# Side-chain swaps in a minibinder against a fungal NAD(P)-binding domain

The binder covered a mixed surface of helices, strands and loops, with hydrophobic, polar and charged patches, on an NAD(P)-binding domain-containing protein from leotiomyceta. All structures and binding changes described here were computed, not measured.

Target sequence: MAKIFLTGASGYIGGEALHAIYNSHPEYNIAALVRDVGKAAQITKAYPNVRTILGDLGDSSLISDEVSKADIVLNLAATSHLGSAQAIQQGLTAGSRKSPGYWLQMSGATLLSCEEIANKRFGEPSDKVFNDFNGIEDIRQWIKKHPSRAVDNAVLNASAKTPGIKTALVVGPVIYGPGRGPVNQRSIQTPELAKTIIRRGKAWQVGKGQSVWDNVHVQDLGDIFLRLVERAAKGDDSKPYWNENGIYFTGTGQLPFSELSSRVAQAANEQGYIKTQEVDALSPEEADKLFPHATFLLATNARCEALRARELLGWSPSQKSLEEEIPETVRSEGTQLVGIPSL

Starting binder, 92 residues: MSLTDLFVAIGDLMDKFGFSFDDYFFNGDDDYDFNLNPDDLNDEMSDIFDEFGGLVDEEILDDVRSRFEEAKTFGDFIEFRDRIQELYAKEQ

Binder helix 1 lay beside target H81 to G83, and helix 2 reached target I13, T79, M106, Q189 and L297. The following loop approached target K39, while helix 5 ran past target F296 and P147 to A150. Each design was made from the best one so far, the baseline, and compared with it.

## The helical contacts

With G11A in place, the binder was predicted to bind about as well as the starting design. In helix 1, glycine had only grazed target L82, whereas alanine rested against it. Elsewhere, binder N27 gained target Y12 and binder Y24 lost target I188. The added methyl group brought no clear benefit and was not kept.

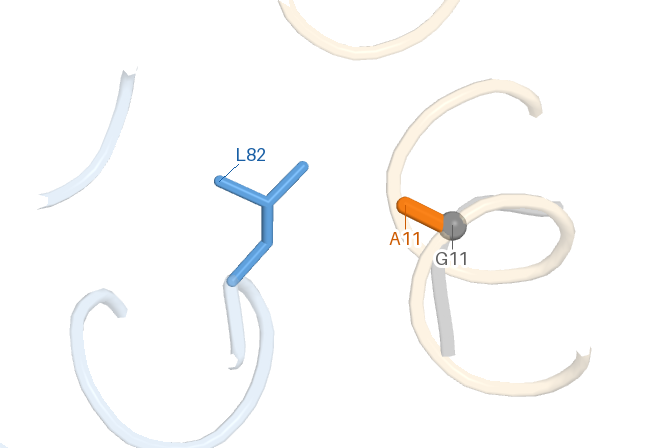
G11A beside target L82, with the old side chain in gray, the new one in orange and target residues in blue. Each close-up shows one of several predicted models, with close polar atoms joined by dashes; a bond that most other predictions lack is treated as absent in the text.

Carrying F25A, the binder formed a far stronger predicted interaction and became the baseline. Alanine in helix 2 touched target Q189 and L297, just as phenylalanine had. Binder D12 and D15 gained hydrogen bonds to target H81 and S80, respectively, although some contacts were lost, including the salt bridge from binder E79 to target K120. The ring had probably been too bulky, and removing it may have let the binder seat better.

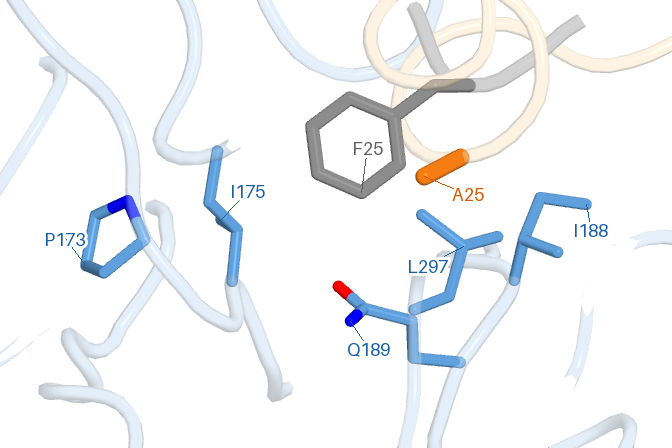
F25A among target P173, I175, I188, Q189 and L297.

Versus this baseline, V8S/Q92E was predicted to bind far worse. Binder V8 in helix 1 had leaned on target L82, and the terminal Q92 had hydrogen-bonded to target K161. Neither replacement held a steady contact, the pose shifted, and binder D12 lost target H81. Serine offers a leucine little hydrophobic surface, but the two swaps were not tested separately.

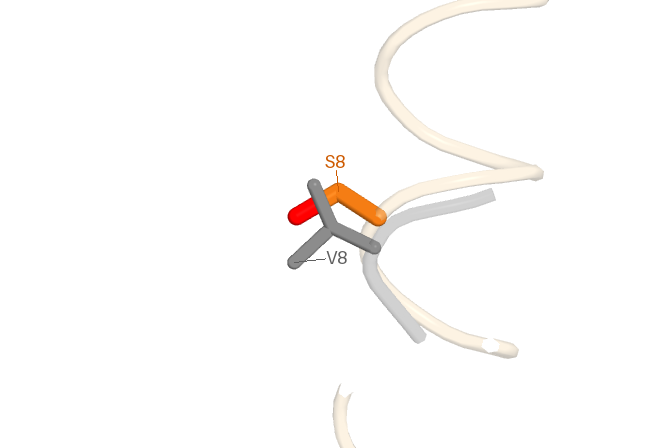
V8S, with the old binder laid onto the new pose and no target residue close enough to draw.

With D82T/Y88I, the binder was expected to bind far less tightly. In helix 5, D82 had touched target S148, and Y88 had covered target L82 and A150. Both positions lost their hold, the pose moved, and helix 1 gave up contacts with target H81 and L82. Threonine and isoleucine branch close to the backbone and may have fitted this helix face poorly.

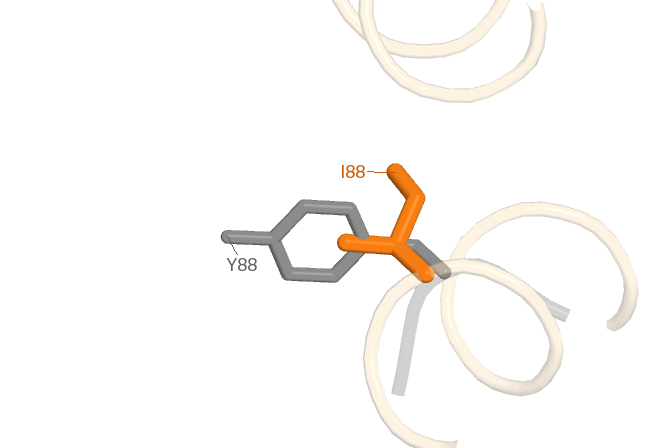
Y88I, with the old binder laid onto the new pose and no target residue near enough to show.

## The loop after helix 2

Once N27M/D30Q was in place, modelled binding was far worse. Binder N27 had hydrogen-bonded to the backbone of target A77, whereas methionine lay against target I188. Binder D30 had made backbone hydrogen bonds to target R35 and K39, but glutamine only brushed R35 and its surroundings. Losing an acid beside these basic residues may have contributed, although binder D31 gained a salt bridge to R35.

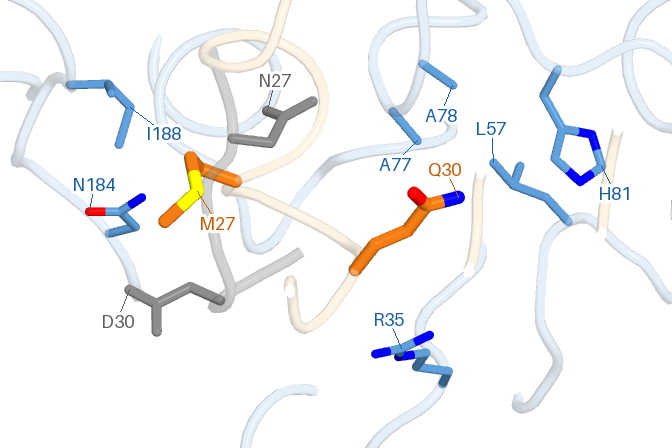
N27M/D30Q with target R35, L57, A77, A78, H81, N184 and I188.

Carrying Y32S, the binder formed a predicted interaction that roughly matched the baseline's. The tyrosine had only skimmed target R35, A77, A78 and H81. Serine stayed loosely near R35, which gained a salt bridge from binder D33. The ring apparently contributed little in this pose, and the baseline was unchanged.

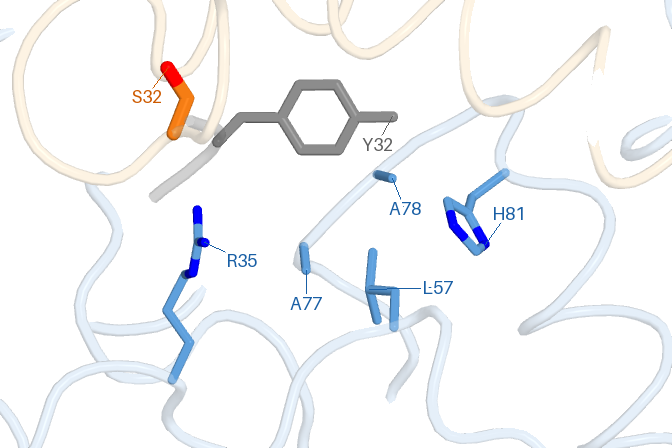
Y32S near target R35, L57, A77, A78 and H81.

Versus the baseline, N27G/D31G/I78F was predicted to bind better, and all three swaps were carried forward. The glycines gave up hydrogen bonds, from binder N27 to target A77 and from binder D31 to target S10, G11 and R35. In helix 5, F78 kept the isoleucine's contact with target F296 and also reached target I117. Binder D33 and E79 gained salt bridges to target R35 and K120, respectively. Broader hydrophobic contact or a more pliable loop could explain the gain, but no swap was isolated.

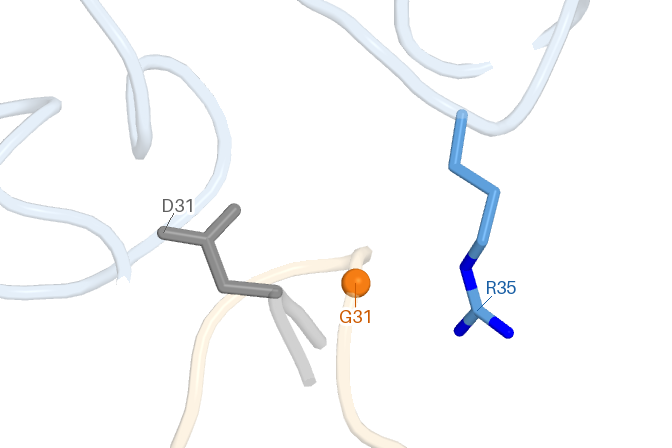
D31G near target R35, with the old binder laid onto the new pose.

## Around target T79 to L82

With Q85N, the binder was expected to bind less tightly. Glutamine in helix 5 had spanned target L82, S148 and A150. Asparagine kept the latter two and hydrogen-bonded to the S148 backbone, but no longer reached L82, which binder D12 also lost. The extra length of glutamine seemed to matter more than the new hydrogen bond.

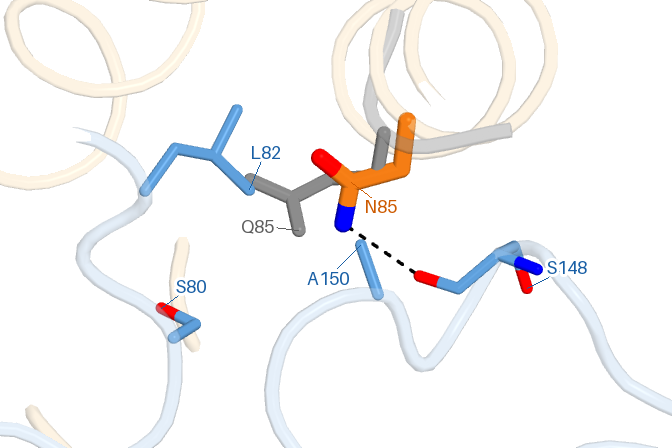
Q85N among target S80, L82, S148 and A150.

With D23S/A25T in helix 2, the binder was predicted to bind far worse. Binder D23 had nestled against target A78 and T79, hydrogen-bonding to both the side chain and backbone of T79. Serine made no lasting contact. Threonine at binder position 25 met target W213 instead of Q189 and L297. Either the lost polar anchor or the added bulk could have been responsible.

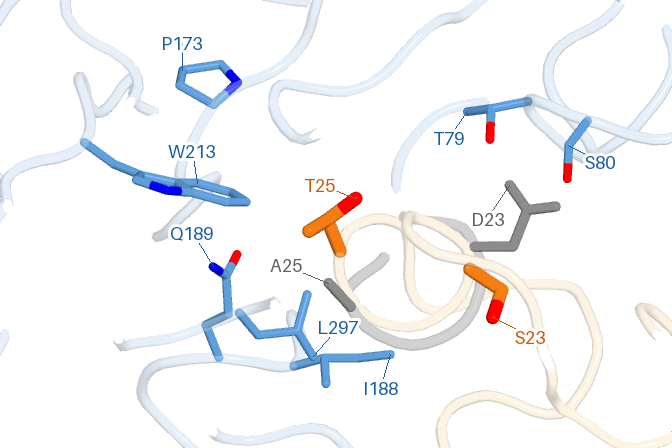
D23S/A25T with target T79, S80, P173, I188, Q189, W213 and L297.

Carrying A25F/G31D, which restored two starting residues, the binder formed a far weaker predicted interaction. Binder D31 made a salt bridge to target K39, where glycine had only grazed target R35. However, F25 found no steady partner in place of alanine's contacts with target Q189 and L297, and binder D15 lost its hydrogen bond to target S80. This agreed with the earlier sign that position 25 had little room.

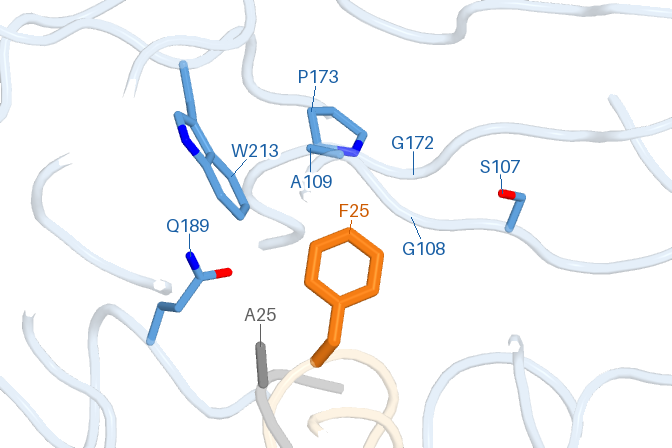
A25F near target S107, G108, A109, G172, P173, Q189 and W213.

Versus the baseline, V8I/D12N/F74Y bound far worse in the model. Binder I8 only brushed target L82, against which valine had rested. Binder N12 kept the aspartate's hydrogen bonds to target H81 and G83 but lost its contacts with L82. In helix 5, Y74 turned a glancing contact with target H293 into a hydrogen bond. The looser grip on L82 may have outweighed that gain.

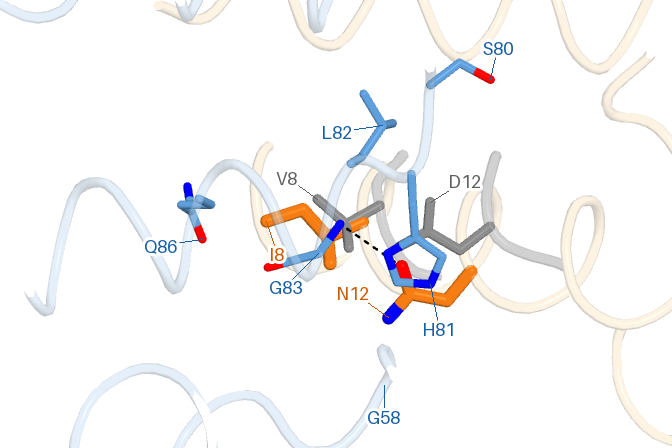
V8I/D12N with target G58, S80, H81, L82, G83 and Q86.

With D15Q/Y88V/Q92W, the binder was expected to bind about as tightly, and the swaps were not kept. In helix 1, Q15 lost the aspartate's hydrogen bond to target S80. Binder V88 retained target L82 but lost the tyrosine's contacts with target Q86 and A150. Binder W92 covered all three and target A154, where glutamine had made little contact. The new ring may have compensated for the one removed.

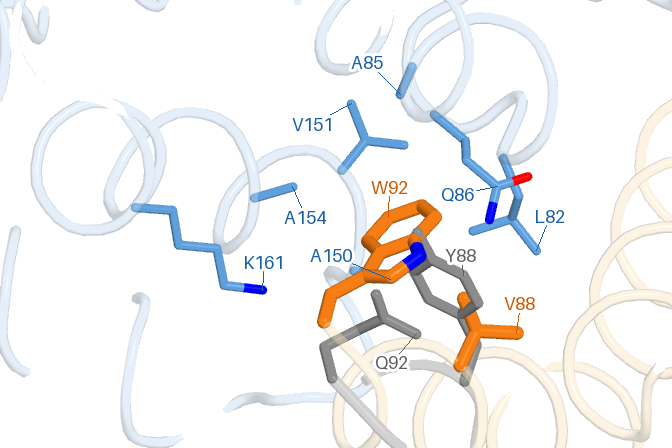
Y88V/Q92W with target L82, A85, Q86, A150, V151, A154 and K161.

## Helix 2 and the face of helix 5

Once A25Y/R81F was in place, predicted binding was far worse. Binder A25 had fitted against target Q189 and L297, and R81 in helix 5 had hydrogen-bonded to target S80. The variant could not be placed reliably, so its contacts were unknown. Tyrosine may have crowded the site, and a phenylalanine side chain could not replace the arginine's hydrogen bond.

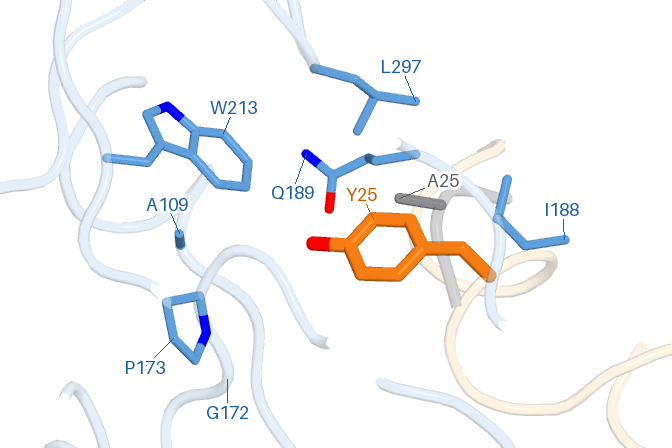
A25Y with target A109, G172, P173, I188, Q189, W213 and L297.

Carrying F26L/G31A/Y32W, the binder formed a much weaker modelled interaction. Binder F26 had filled a pocket lined by target I13, T79, M106, G108, G172 and I175, of which leucine reached only I13, M106 and I175. Binder A31, like glycine, made only glancing contact. Binder W32 traded the tyrosine's contacts in this baseline, target L57, A78 and H81, for a backbone hydrogen bond to target R35. An underfilled pocket was one plausible cause.

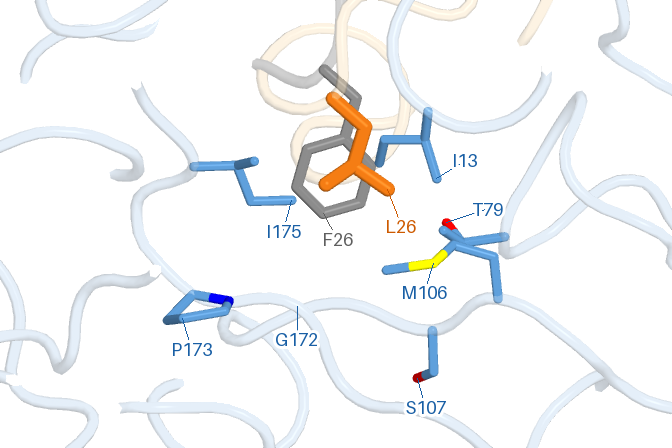
F26L among target I13, T79, M106, S107, G172, P173 and I175.

Versus the baseline, A89D was predicted to bind far worse. The alanine, near the end of helix 5, had rested on target P147. No dependable pose emerged for the variant, but a charged group would be expected to sit poorly against that nonpolar ring.

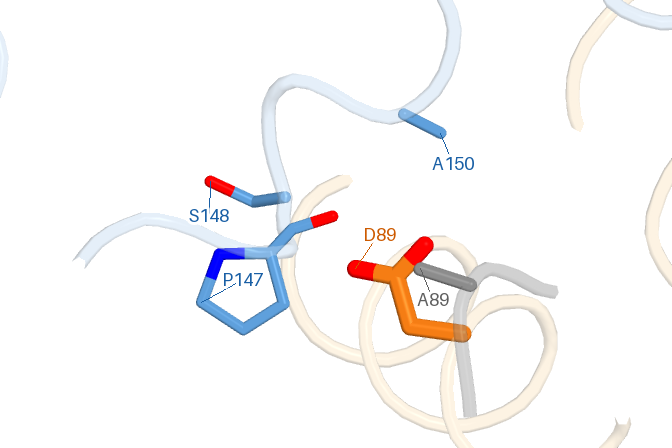
A89D near target P147, S148 and A150, with the variant laid onto the earlier design's pose.

With A89P, the binder was also expected to bind far less tightly, and its placement was again uncertain. Proline is nonpolar but lacks a backbone NH, and may have distorted the helix facing target P147. Together, the two swaps suggested a need for a small, uncharged, helix-forming residue.

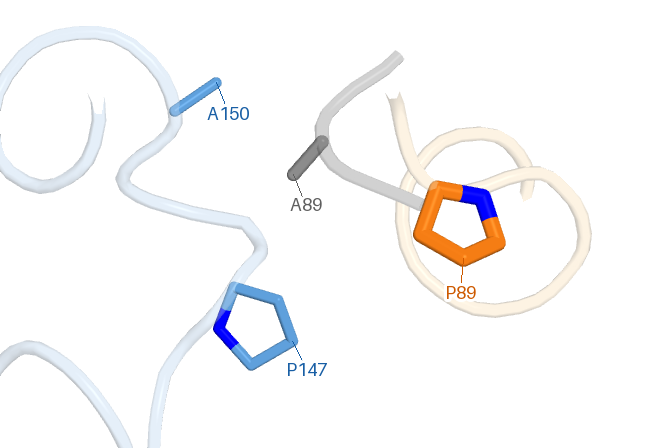
A89P near target P147 and A150, with the variant laid onto the earlier design's pose.

With F21P/E86A in place, the binder was predicted to bind better, and both swaps were kept. Binder P21 retained the phenylalanine's contacts with target H293 and F296, and A86 in helix 5 retained the glutamate's with target P147 and S148. Binder Y24 exchanged target L297 for I188. These contacts did not explain the gain. Proline often suits the start of a helix, as here in helix 2, and alanine removed a charge beside P147, but neither was tested alone.

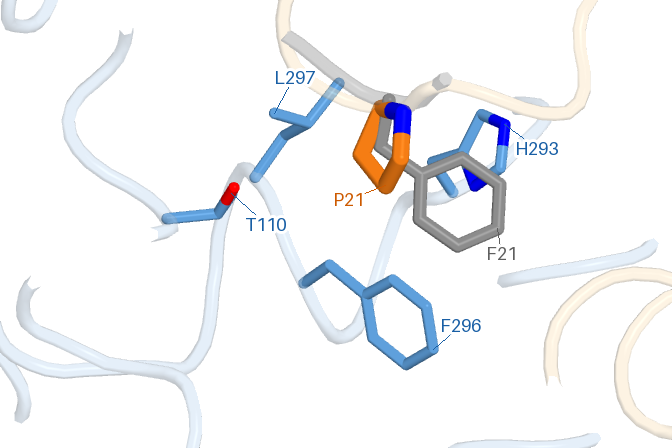
F21P with target T110, H293, F296 and L297.

## The interface as a whole

The best design carried F21P/F25A/N27G/D31G/I78F/E86A. Its interface was modelled with confidence, and it was predicted to bind far better than the starting design.

Final binder: MSLTDLFVAIGDLMDKFGFSPDDYAFGGDDGYDFNLNPDDLNDEMSDIFDEFGGLVDEEILDDVRSRFEEAKTFGDFFEFRDRIQALYAKEQ

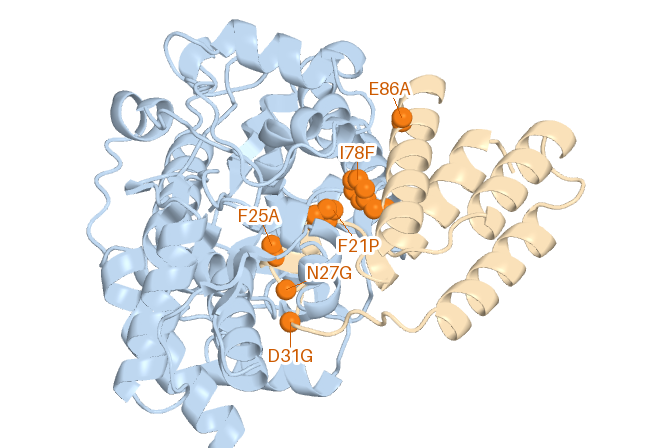
The final complex, with the target in pale blue, the binder in pale orange and side chains that differ from the start as orange spheres.

The predictions favored a helix 2 with alanine at binder position 25, the only gain traced to a single swap, and a phenylalanine at 26 filling the pocket around target I13, M106 and I175. Acidic residues supplied polar anchors: binder D22 to target T110 and R149, D23 to T79, D12 to H81, and D29 and D30 to the basic patch of R35 and K39.

They also favored enclosing target L82 with binder V8, D12, a full-length Q85 and a ring at 88, or perhaps at 92. Binder A89 suited target P147. Binder P21 and F78 against target F296, A86, and the glycines at 27 and 31 were supported only in combination.

The predictions argued against shortening Q85 or placing aspartate or proline at 89. Designs that enlarged residue 25, shrank F26 or removed the acid at 12, 23 or 30 also fared far worse in the model, though always alongside other swaps. An added hydrogen bond or salt bridge was not in itself a sign of better predicted binding.